# Mutating a nanobody against a ferredoxin family protein

The target is a ferredoxin family protein from Pseudomonadota.

Target sequence: MTNPNNNHTLSARGNASHFKHPPGFLVPHVNPNRCEGKGPCVDVCPVDVFAMGTLPKDQRSTLTLKGKVKGFVHGWKQVHVVHPEACRACGLCVTACPEKAITLQRGAP

Starting nanobody, numbered sequentially along the chain: QVQLQESGGGLVQAGGSLRLSCAASGSISGKYKMTWYRQAPGKQREWVATMLSNGNLFYASSVEGRFTLSRDNAKNTVYLQMNSLKPEDTAVYYCNLYQSGRPYWGQGTQVTVSS

Modelled complex:
Amino acid sequence: MTNPNNNHTLSARGNASHFKHPPGFLVPHVNPNRCEGKGPCVDVCPVDVFAMGTLPKDQRSTLTLKGKVKGFVHGWKQVHVVHPEACRACGLCVTACPEKAITLQRGAP
Amino acid sequence: QVQLQESGGGLVQAGGSLRLSCAASGSISGKYKMTWYRQAPGKQREWVATMLSNGNLFYASSVEGRFTLSRDNAKNTVYLQMNSLKPEDTAVYYCNLYQSGRPYWGQGTQVTVSS
Repeated sequence: MTNPNNNHTLSARGNASHFKHPPGFLVPHVNPNRCEGKGPCVDVCPVDVFAMGTLPKDQRSTLTLKGKVKGFVHGWKQVHVVHPEACRACGLCVTACPEKAITLQRGAP
Repeated sequence: QVQLQESGGGLVQAGGSLRLSCAASGSISGKYKMTWYRQAPGKQREWVATMLSNGNLFYASSVEGRFTLSRDNAKNTVYLQMNSLKPEDTAVYYCNLYQSGRPYWGQGTQVTVSS
């Protein structure tokens, strides 16, 4: 006998989302002056557009003074857009970012 | 450390069904994202389906309506029920678990759908 409790755990199909845009139509941009590498965007992205990492040393000089201080404090942690072509423009990463570091922009051809 | 074990692959005729399992062991926090990918020979790895830690489900358009994700929290196992299988579903299926800033991968399970 199939356990009816499975409707709450194993057969939970009701939360399925449908993407409105083709891959790559909009892609995320991460503002390095705001991003602290906390990772909610990685957690919520269903198609793994982001990866955790650090800001390379040669890019640290391009930050604002406030951005450099912030980066130093959090160990230069950043998230990187590693698969922009996979983005489905669902907006979950924008909403999830506590630093409001992410915007969606038109993808390059 | 987290280890993933896929199972449930095999050979099936077109129109048939299989259920894949991805069992996670080790240091599981209970708040993880689980994603299925597949890769056919000579092709790039293709995203199939994702269950976010909050239970929200996402499917690739090629499998929507035919594949269903579910989870058994007590076993830390995510299932991929694959119905109405087509020969183009033939691939090695990989699960990926993302937890606490780190991805973990299984070794894959072969699914072969004969015409």

All structures and effects of mutations here are computed predictions, not measurements.

## L52V

The binder's Leu52, in CDR2, rests against target Val44. Suppose L52V is introduced. What happens to predicted binding?

Result: It weakens sharply, and no reliable binding pose emerges. Valine is shorter and branches closer to the backbone, so it may fail to reach Val44. The starting design stays.

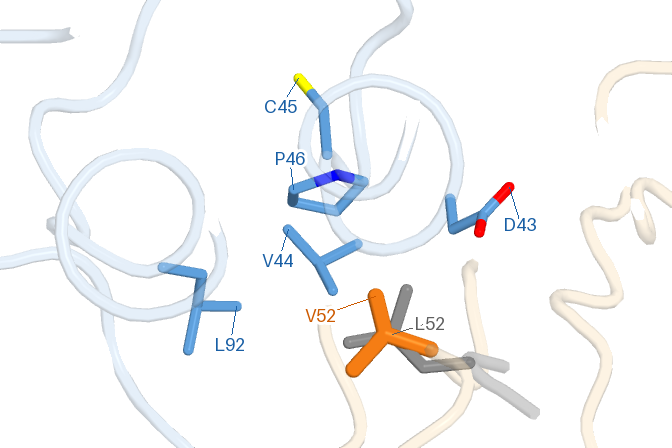
L52V near target Val44 and Pro46, with the old side chain gray, the new one orange and target residues blue. The close-ups each come from a single predicted structure, whose polar contacts are dashed; the text follows the consensus of the predictions, so the two can differ.

## L52F

This mutant replaces the same leucine, beside target Val44, with an aromatic ring. Claim: L52F is a better predicted binder than the starting design. Agree or disagree?

Result: Disagree; it is predicted to bind worse. Phe52 touches target Val44 and Pro46, but target Asp48 loses its salt bridge with binder Lys33 and its hydrogen bond with binder Tyr37, pairing with binder Arg45 instead. The ring's bulk may disturb the fit nearby. Leucine stays.

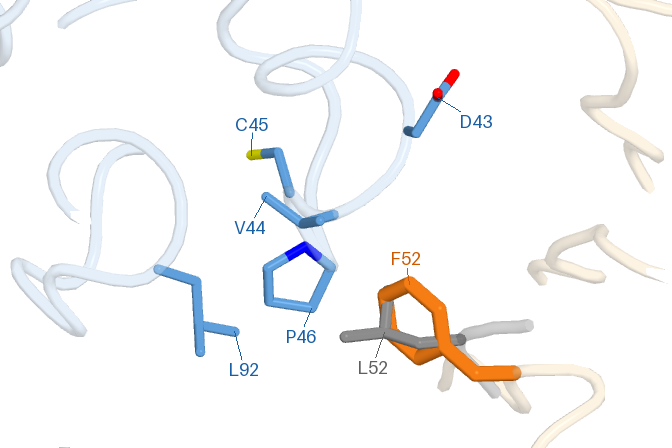
L52F beside target Val44 and Pro46.

## F58Y

The binder's Phe58, in CDR2, lies against target Ser17, Phe19, Pro46 and Leu92. How does predicted binding shift, if at all, with F58Y?

Result: It shifts upward, and this becomes the best design so far. Tyr58 keeps those contacts except Leu92. Target Asp43 now touches binder Lys33 and hydrogen-bonds to the backbone of binder Gly101. The added hydroxyl shows no hydrogen bond to the target, so the gain may come from a subtly different seating.

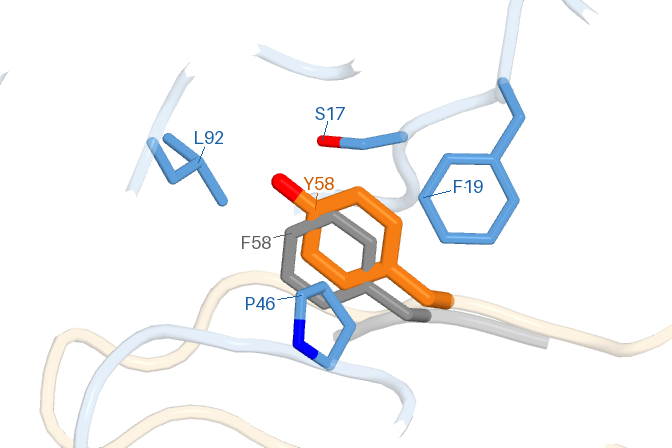
F58Y among target Ser17, Phe19, Pro46 and Leu92.

## T50F and G101M

The binder's Thr50, in CDR2, touches target Pro46 and hydrogen-bonds to its backbone. Gly101, in CDR3, bonds through its own backbone to target Asp43. Suppose T50F and G101M are introduced. What happens?

Result: Predicted binding falls steeply, with no dependable pose, and both are dropped. Phenylalanine lacks threonine's hydroxyl and could crowd Pro46, although methionine's share of the loss cannot be separated.

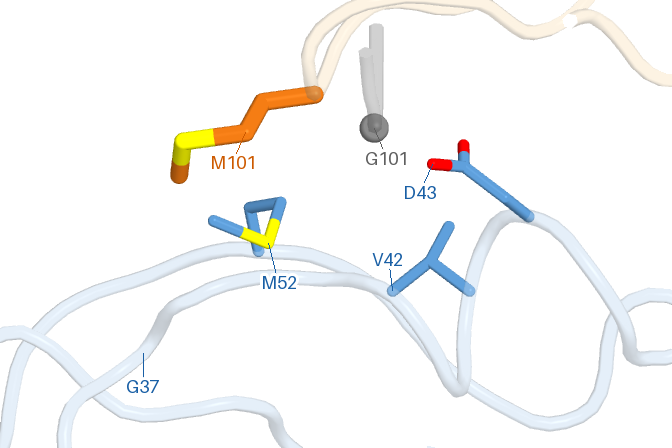
G101M near target Val42, Asp43 and Met52, laid onto the earlier design's pose.

## K33R

The binder's Lys33, in CDR1, forms a salt bridge with target Asp48, hydrogen-bonds to the backbone of Val42 and Cys45, and touches Asp43. Claim: K33R is a better predicted binder than the best design so far. Agree or disagree?

Result: Disagree; it is predicted to bind far worse and has no convincing pose. Arginine keeps the charge, but its broad, flat tip may not fit where lysine's compact amino group gathers these partners. Lysine stays.

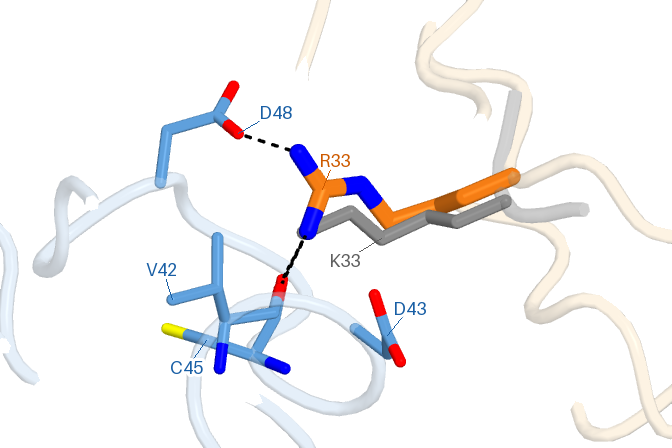
K33R near target Val42, Asp43, Cys45 and Asp48.

## Y58L and Y98G

The binder's Tyr58 covers target Ser17, Phe19 and Pro46, while Tyr98, in CDR3, meets target Val42 and Asp48. How does predicted binding shift with Y58L and Y98G?

Result: It shifts far downward, without a reliable pose, so neither is kept. Removing both rings probably strips away packing surface, but this mutant cannot show which matters more.

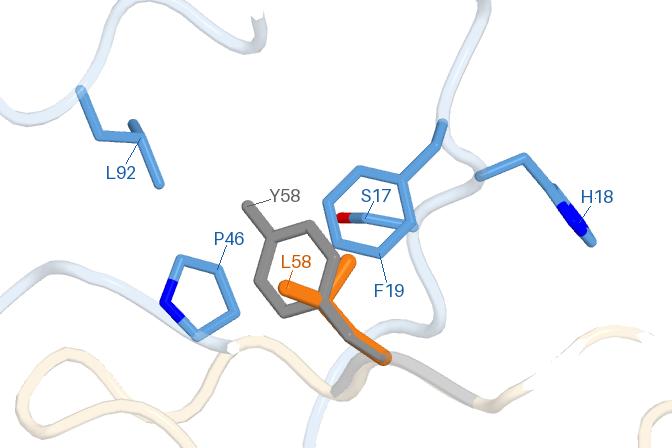
Y58L near target Ser17, Phe19 and Pro46, laid onto the earlier design's pose.

## T50I and L52I

The binder's Thr50 hydrogen-bonds to the backbone of target Pro46, and Leu52 touches target Val44. Suppose T50I and L52I are introduced. What happens?

Result: Binding is predicted to weaken greatly, and the model finds no trustworthy pose. Isoleucine removes the hydroxyl at 50 and, like valine earlier, branches near the backbone at 52. Either could be responsible, and both are dropped.

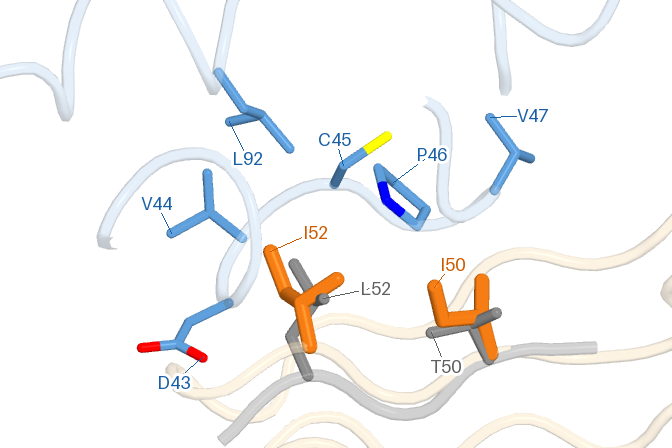
T50I and L52I near target Val44 and Pro46, laid onto the earlier design's pose.

## L57V and G101L

The binder's Leu57, in CDR2, touches target Ala16 and pairs backbone to backbone with Ser17. Gly101's backbone bonds to target Asp43. Claim: L57V with G101L improves predicted binding. Agree or disagree?

Result: Disagree; it is predicted to be about equal, and neither is kept. Val57 retains leucine's contacts and adds target Gly14 and a backbone bond to Asn15, while binder Thr68 meets target Arg13. Leu101 reaches target Gly39 and Met52, but Asp43 loses both the bond from 101 and its contact with binder Lys33. Gains and losses may cancel.

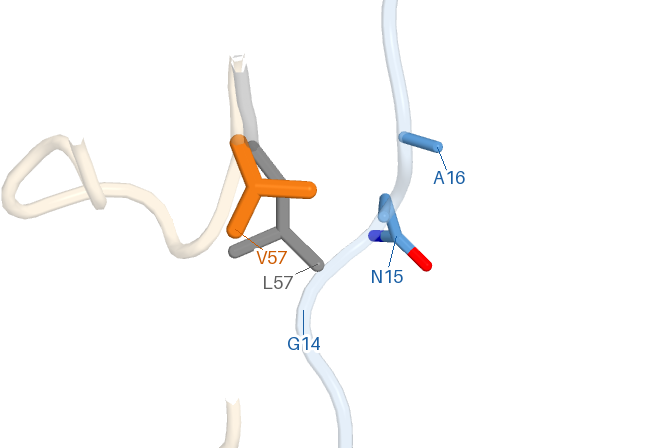
L57V beside target Gly14, Asn15 and Ala16.

## K33R and N56T

The binder's Lys33 engages target Val42, Asp43, Cys45 and Asp48, while Asn56, in CDR2, only grazes target Asn15. How does predicted binding shift with K33R and N56T?

Result: It shifts far downward, and both are discarded. The binder sits differently, with Thr56 brushing target Asn15 and Ser17. Arg33 still bridges to Asp48 and bonds to the backbone of Val42, Asp43 and Cys45, so its contacts do not explain the loss. Still, K33R alone fares similarly, making it the likelier cause.

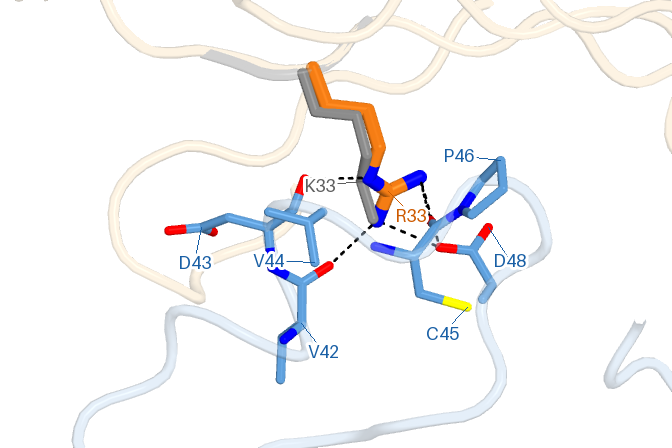
K33R among target Val42, Asp43, Cys45 and Asp48.

## Y58W

The binder's Tyr58 sits against target Ser17, Phe19 and Pro46. Suppose Y58W is introduced. What happens?

Result: Predicted binding weakens, so tyrosine stays. Trp58 additionally reaches target Cys90 and Leu92, but the binder moves, and target Asp43 loses its contacts with binder Lys33 and Gly101. The larger ring seems to gain local packing at the expense of the fit elsewhere.

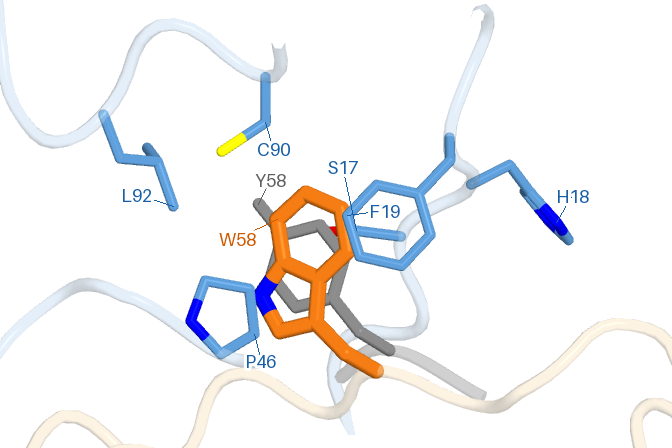
Y58W among target Ser17, Phe19, Pro46, Cys90 and Leu92.

## Y58N

Here a small polar amide replaces the binder's ring over target Ser17, Phe19 and Pro46. Claim: Y58N is a better predicted binder than the best design so far. Agree or disagree?

Result: Disagree; predicted binding is far worse, with no credible pose. Asparagine probably cannot cover the nonpolar surface of Phe19 and Pro46, suggesting that polarity without the ring is not enough. Tyrosine stays.

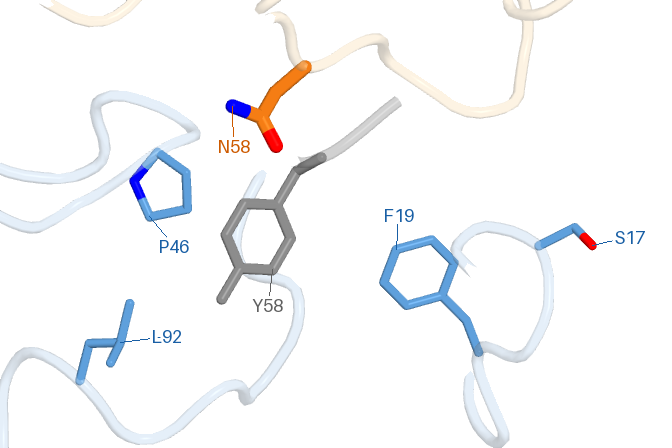
Y58N near target Ser17, Phe19, Pro46 and Leu92.

## L57K and Y58F

The binder's Leu57 touches target Ala16 and shares a backbone bond with Ser17, while Tyr58 contacts target Ser17, Phe19 and Pro46. How does predicted binding shift with L57K and Y58F?

Result: It shifts far downward, and neither is kept. In an altered pose, Lys57 merely skims Asn15 and Ala16, Phe58 holds only Pro46, and binder Gly101 loses its bond to target Asp43. Y58F undoes the earlier gain, and lysine may add to the cost by loosening the backbone pairing.

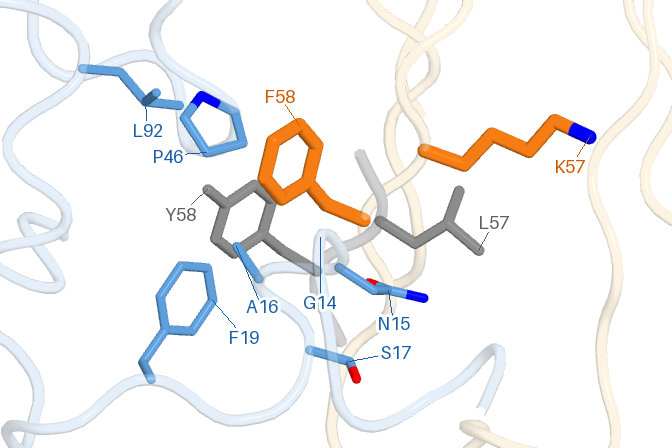
L57K and Y58F near target Asn15, Ala16, Ser17, Phe19 and Pro46.

## M51W and G101H

The binder's Met51, in CDR2, has no lasting contact with the target, and Gly101 offers only its backbone bond to target Asp43. Suppose M51W and G101H are introduced. What happens?

Result: Predicted binding improves, and both join F58Y in the best design so far. Trp51 lies against target Ala12, Arg13 and Gly14. His101 keeps the backbone bond, adds side-chain hydrogen bonds to Asp43 and the backbone of Lys38 and Gly39, and touches those residues and target Met52. Binder Leu52 also reaches target Pro46. Tryptophan's broad face and histidine's polar ring plausibly extend the interface, but neither is tested alone.

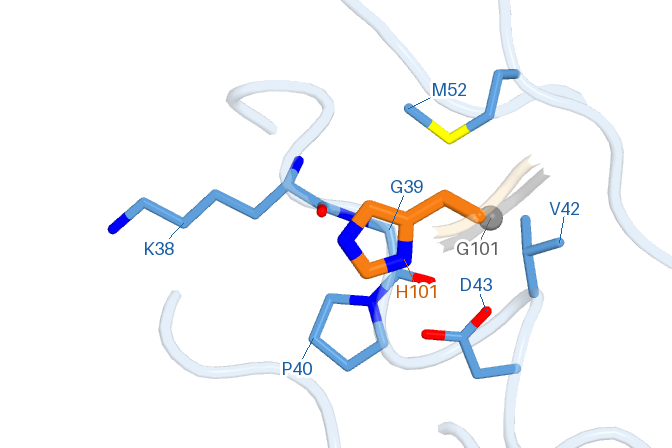
G101H among target Lys38, Gly39, Asp43 and Met52.

## N56L and Y98N

The binder's Asn56 now brushes target Asn15 and Ser17, and Tyr98 rests on target Val42. Claim: N56L with Y98N improves predicted binding. Agree or disagree?

Result: Disagree; the prediction is about equal, and neither is adopted. Leu56 remains peripheral, while Asn98 trades the Val42 contact for a hydrogen bond to target Asp43. The new bond may offset the lost packing.

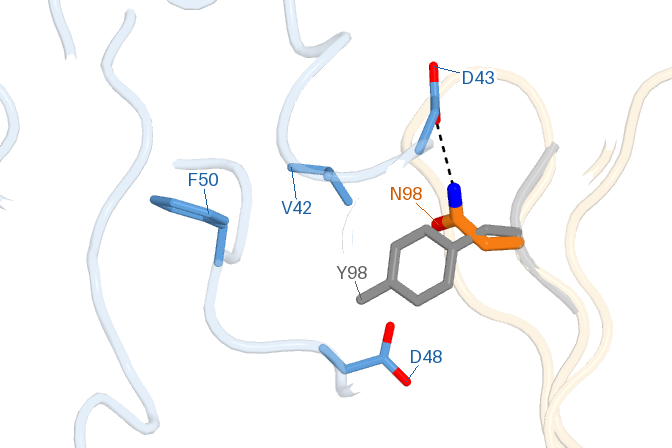
Y98N near target Val42, Asp43 and Asp48.

## N54L and Y58I

The binder's Asn54, in CDR2, makes no consistent target contact, whereas Tyr58 covers target Ser17, Phe19 and Pro46. How does predicted binding shift with N54L and Y58I?

Result: It drops steeply, leaving no reliable pose, and both are discarded. Losing the flat ring is the likelier cause, given the other mutants at 58, though N54L may contribute.

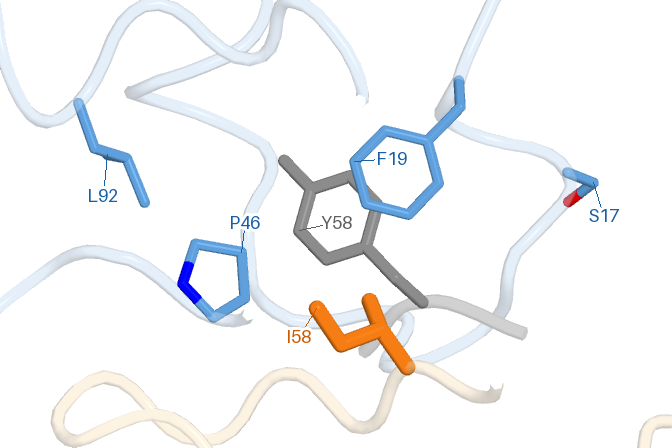
Y58I near target Ser17, Phe19, Pro46 and Leu92.

## Y58W alongside Trp51 and His101

The binder's Tyr58 still contacts target Ser17, Phe19 and Pro46. Suppose Y58W is introduced into the design that now carries Trp51 and His101. What happens?

Result: Predicted binding weakens, and tyrosine stays. Trp58 adds target His18, Cys90 and Leu92, but binder Leu52 leaves target Pro46 and binder His101 no longer packs against target Asp43. Again, extra bulk appears to unsettle other contacts.

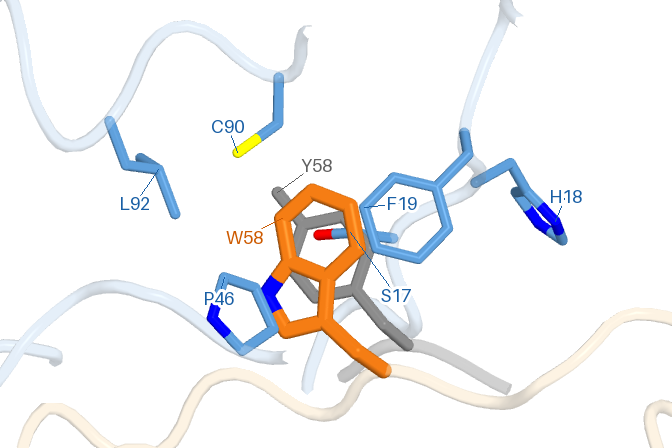
Y58W among target Ser17, His18, Phe19, Pro46, Cys90 and Leu92.

## L57R and Y58P

The binder's Leu57 now touches target Gly14 and Asn15 and pairs with the backbone of Asn15 and Ser17. Tyr58 covers target Ser17, Phe19 and Pro46. Claim: L57R with Y58P improves predicted binding. Agree or disagree?

Result: Disagree; it is predicted to be far worse, with no dependable pose. Proline removes the aromatic ring and may distort the neighbouring backbone pairing. Arginine's effect cannot be separated, and neither is kept.

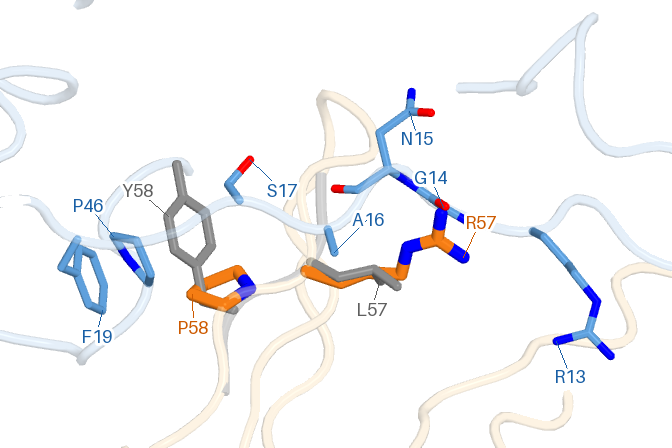
L57R and Y58P near target Asn15, Ser17, Phe19 and Pro46, laid onto the earlier design's pose.

## G30N

The binder's Gly30, in CDR1, has no persistent contact with the target. How does predicted binding shift, if at all, with G30N?

Result: It barely shifts, and glycine stays. Asn30 finds no regular partner either, probably because this position lies outside the interface.

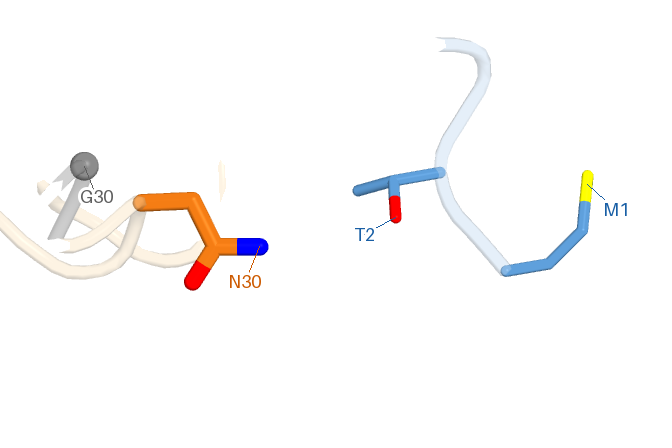
G30N with target Met1 and Thr2.

## N56S and Y58L

The binder's Asn56 grazes target Asn15 and Ser17, and Tyr58 lies against target Ser17, Phe19 and Pro46. Suppose N56S and Y58L are introduced. What happens?

Result: Predicted binding weakens greatly, no convincing pose emerges, and both are dropped. Position 56 tolerates leucine in an earlier double mutant, so suspicion falls mainly on the missing ring at 58.

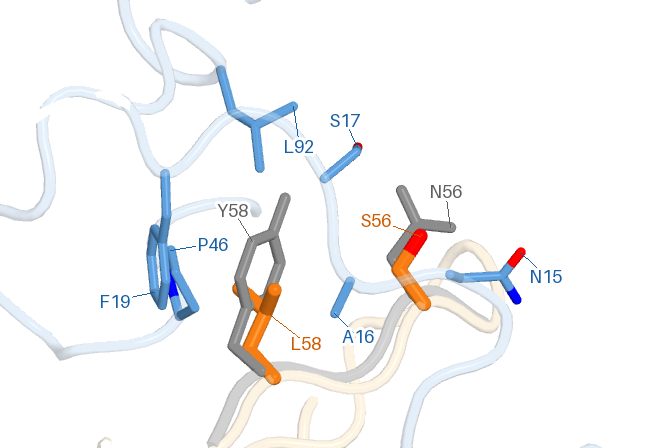
N56S and Y58L near target Asn15, Ser17, Phe19 and Pro46.

## The overall best design

The best design carries M51W, F58Y and G101H. It is predicted to bind far better than the start, with moderate confidence in the modelled interface.

Final sequence: QVQLQESGGGLVQAGGSLRLSCAASGSISGKYKMTWYRQAPGKQREWVATWLSNGNLYYASSVEGRFTLSRDNAKNTVYLQMNSLKPEDTAVYYCNLYQSHRPYWGQGTQVTVSS

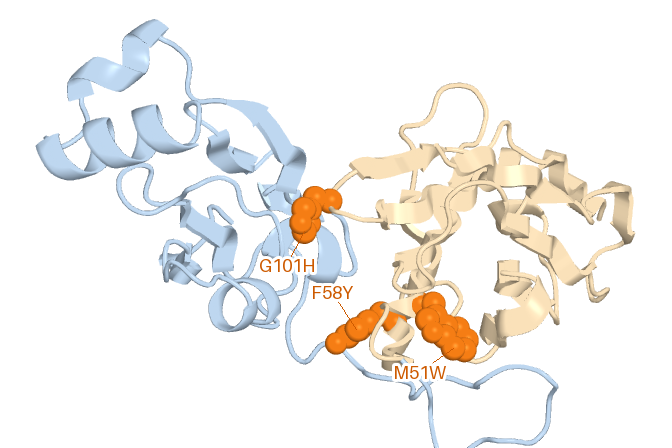
The final complex, with the target pale blue, the binder pale orange and the side chains that differ from the start as orange spheres.

## What this target wants from a binder

Around target Val42 to Asp48, the predictions favor precise fit. Binder Lys33 supplies a compact positive group for Asp48 and nearby backbone, Thr50 a small hydrogen-bonding side chain for Pro46, and Leu52 a nonpolar one of the right shape for Val44. Binder Tyr37 bonds to target Asp48, Trp47 packs against target Phe19, Val47 and Arg88, and Glu64 bonds to target His18, though none of these is mutated.

Over target Ser17, Phe19 and Pro46, the predictions favor a single aromatic ring at binder position 58, preferably tyrosine, with backbone pairing next door at 57. They also favor Trp51 against target Ala12 to Gly14 together with His101 among target Lys38, Gly39 and Asp43. Binder positions 30, 56 and 98 look more forgiving.

The predictions argue against arginine at 33, valine or phenylalanine at 52, and tryptophan or non-aromatic residues at 58. Replacing Thr50 with a hydrophobic residue or placing a positive charge at 57 also looks risky, though both appear only in double mutants. Extra contact at one position is no predicted gain when it disturbs the fit elsewhere.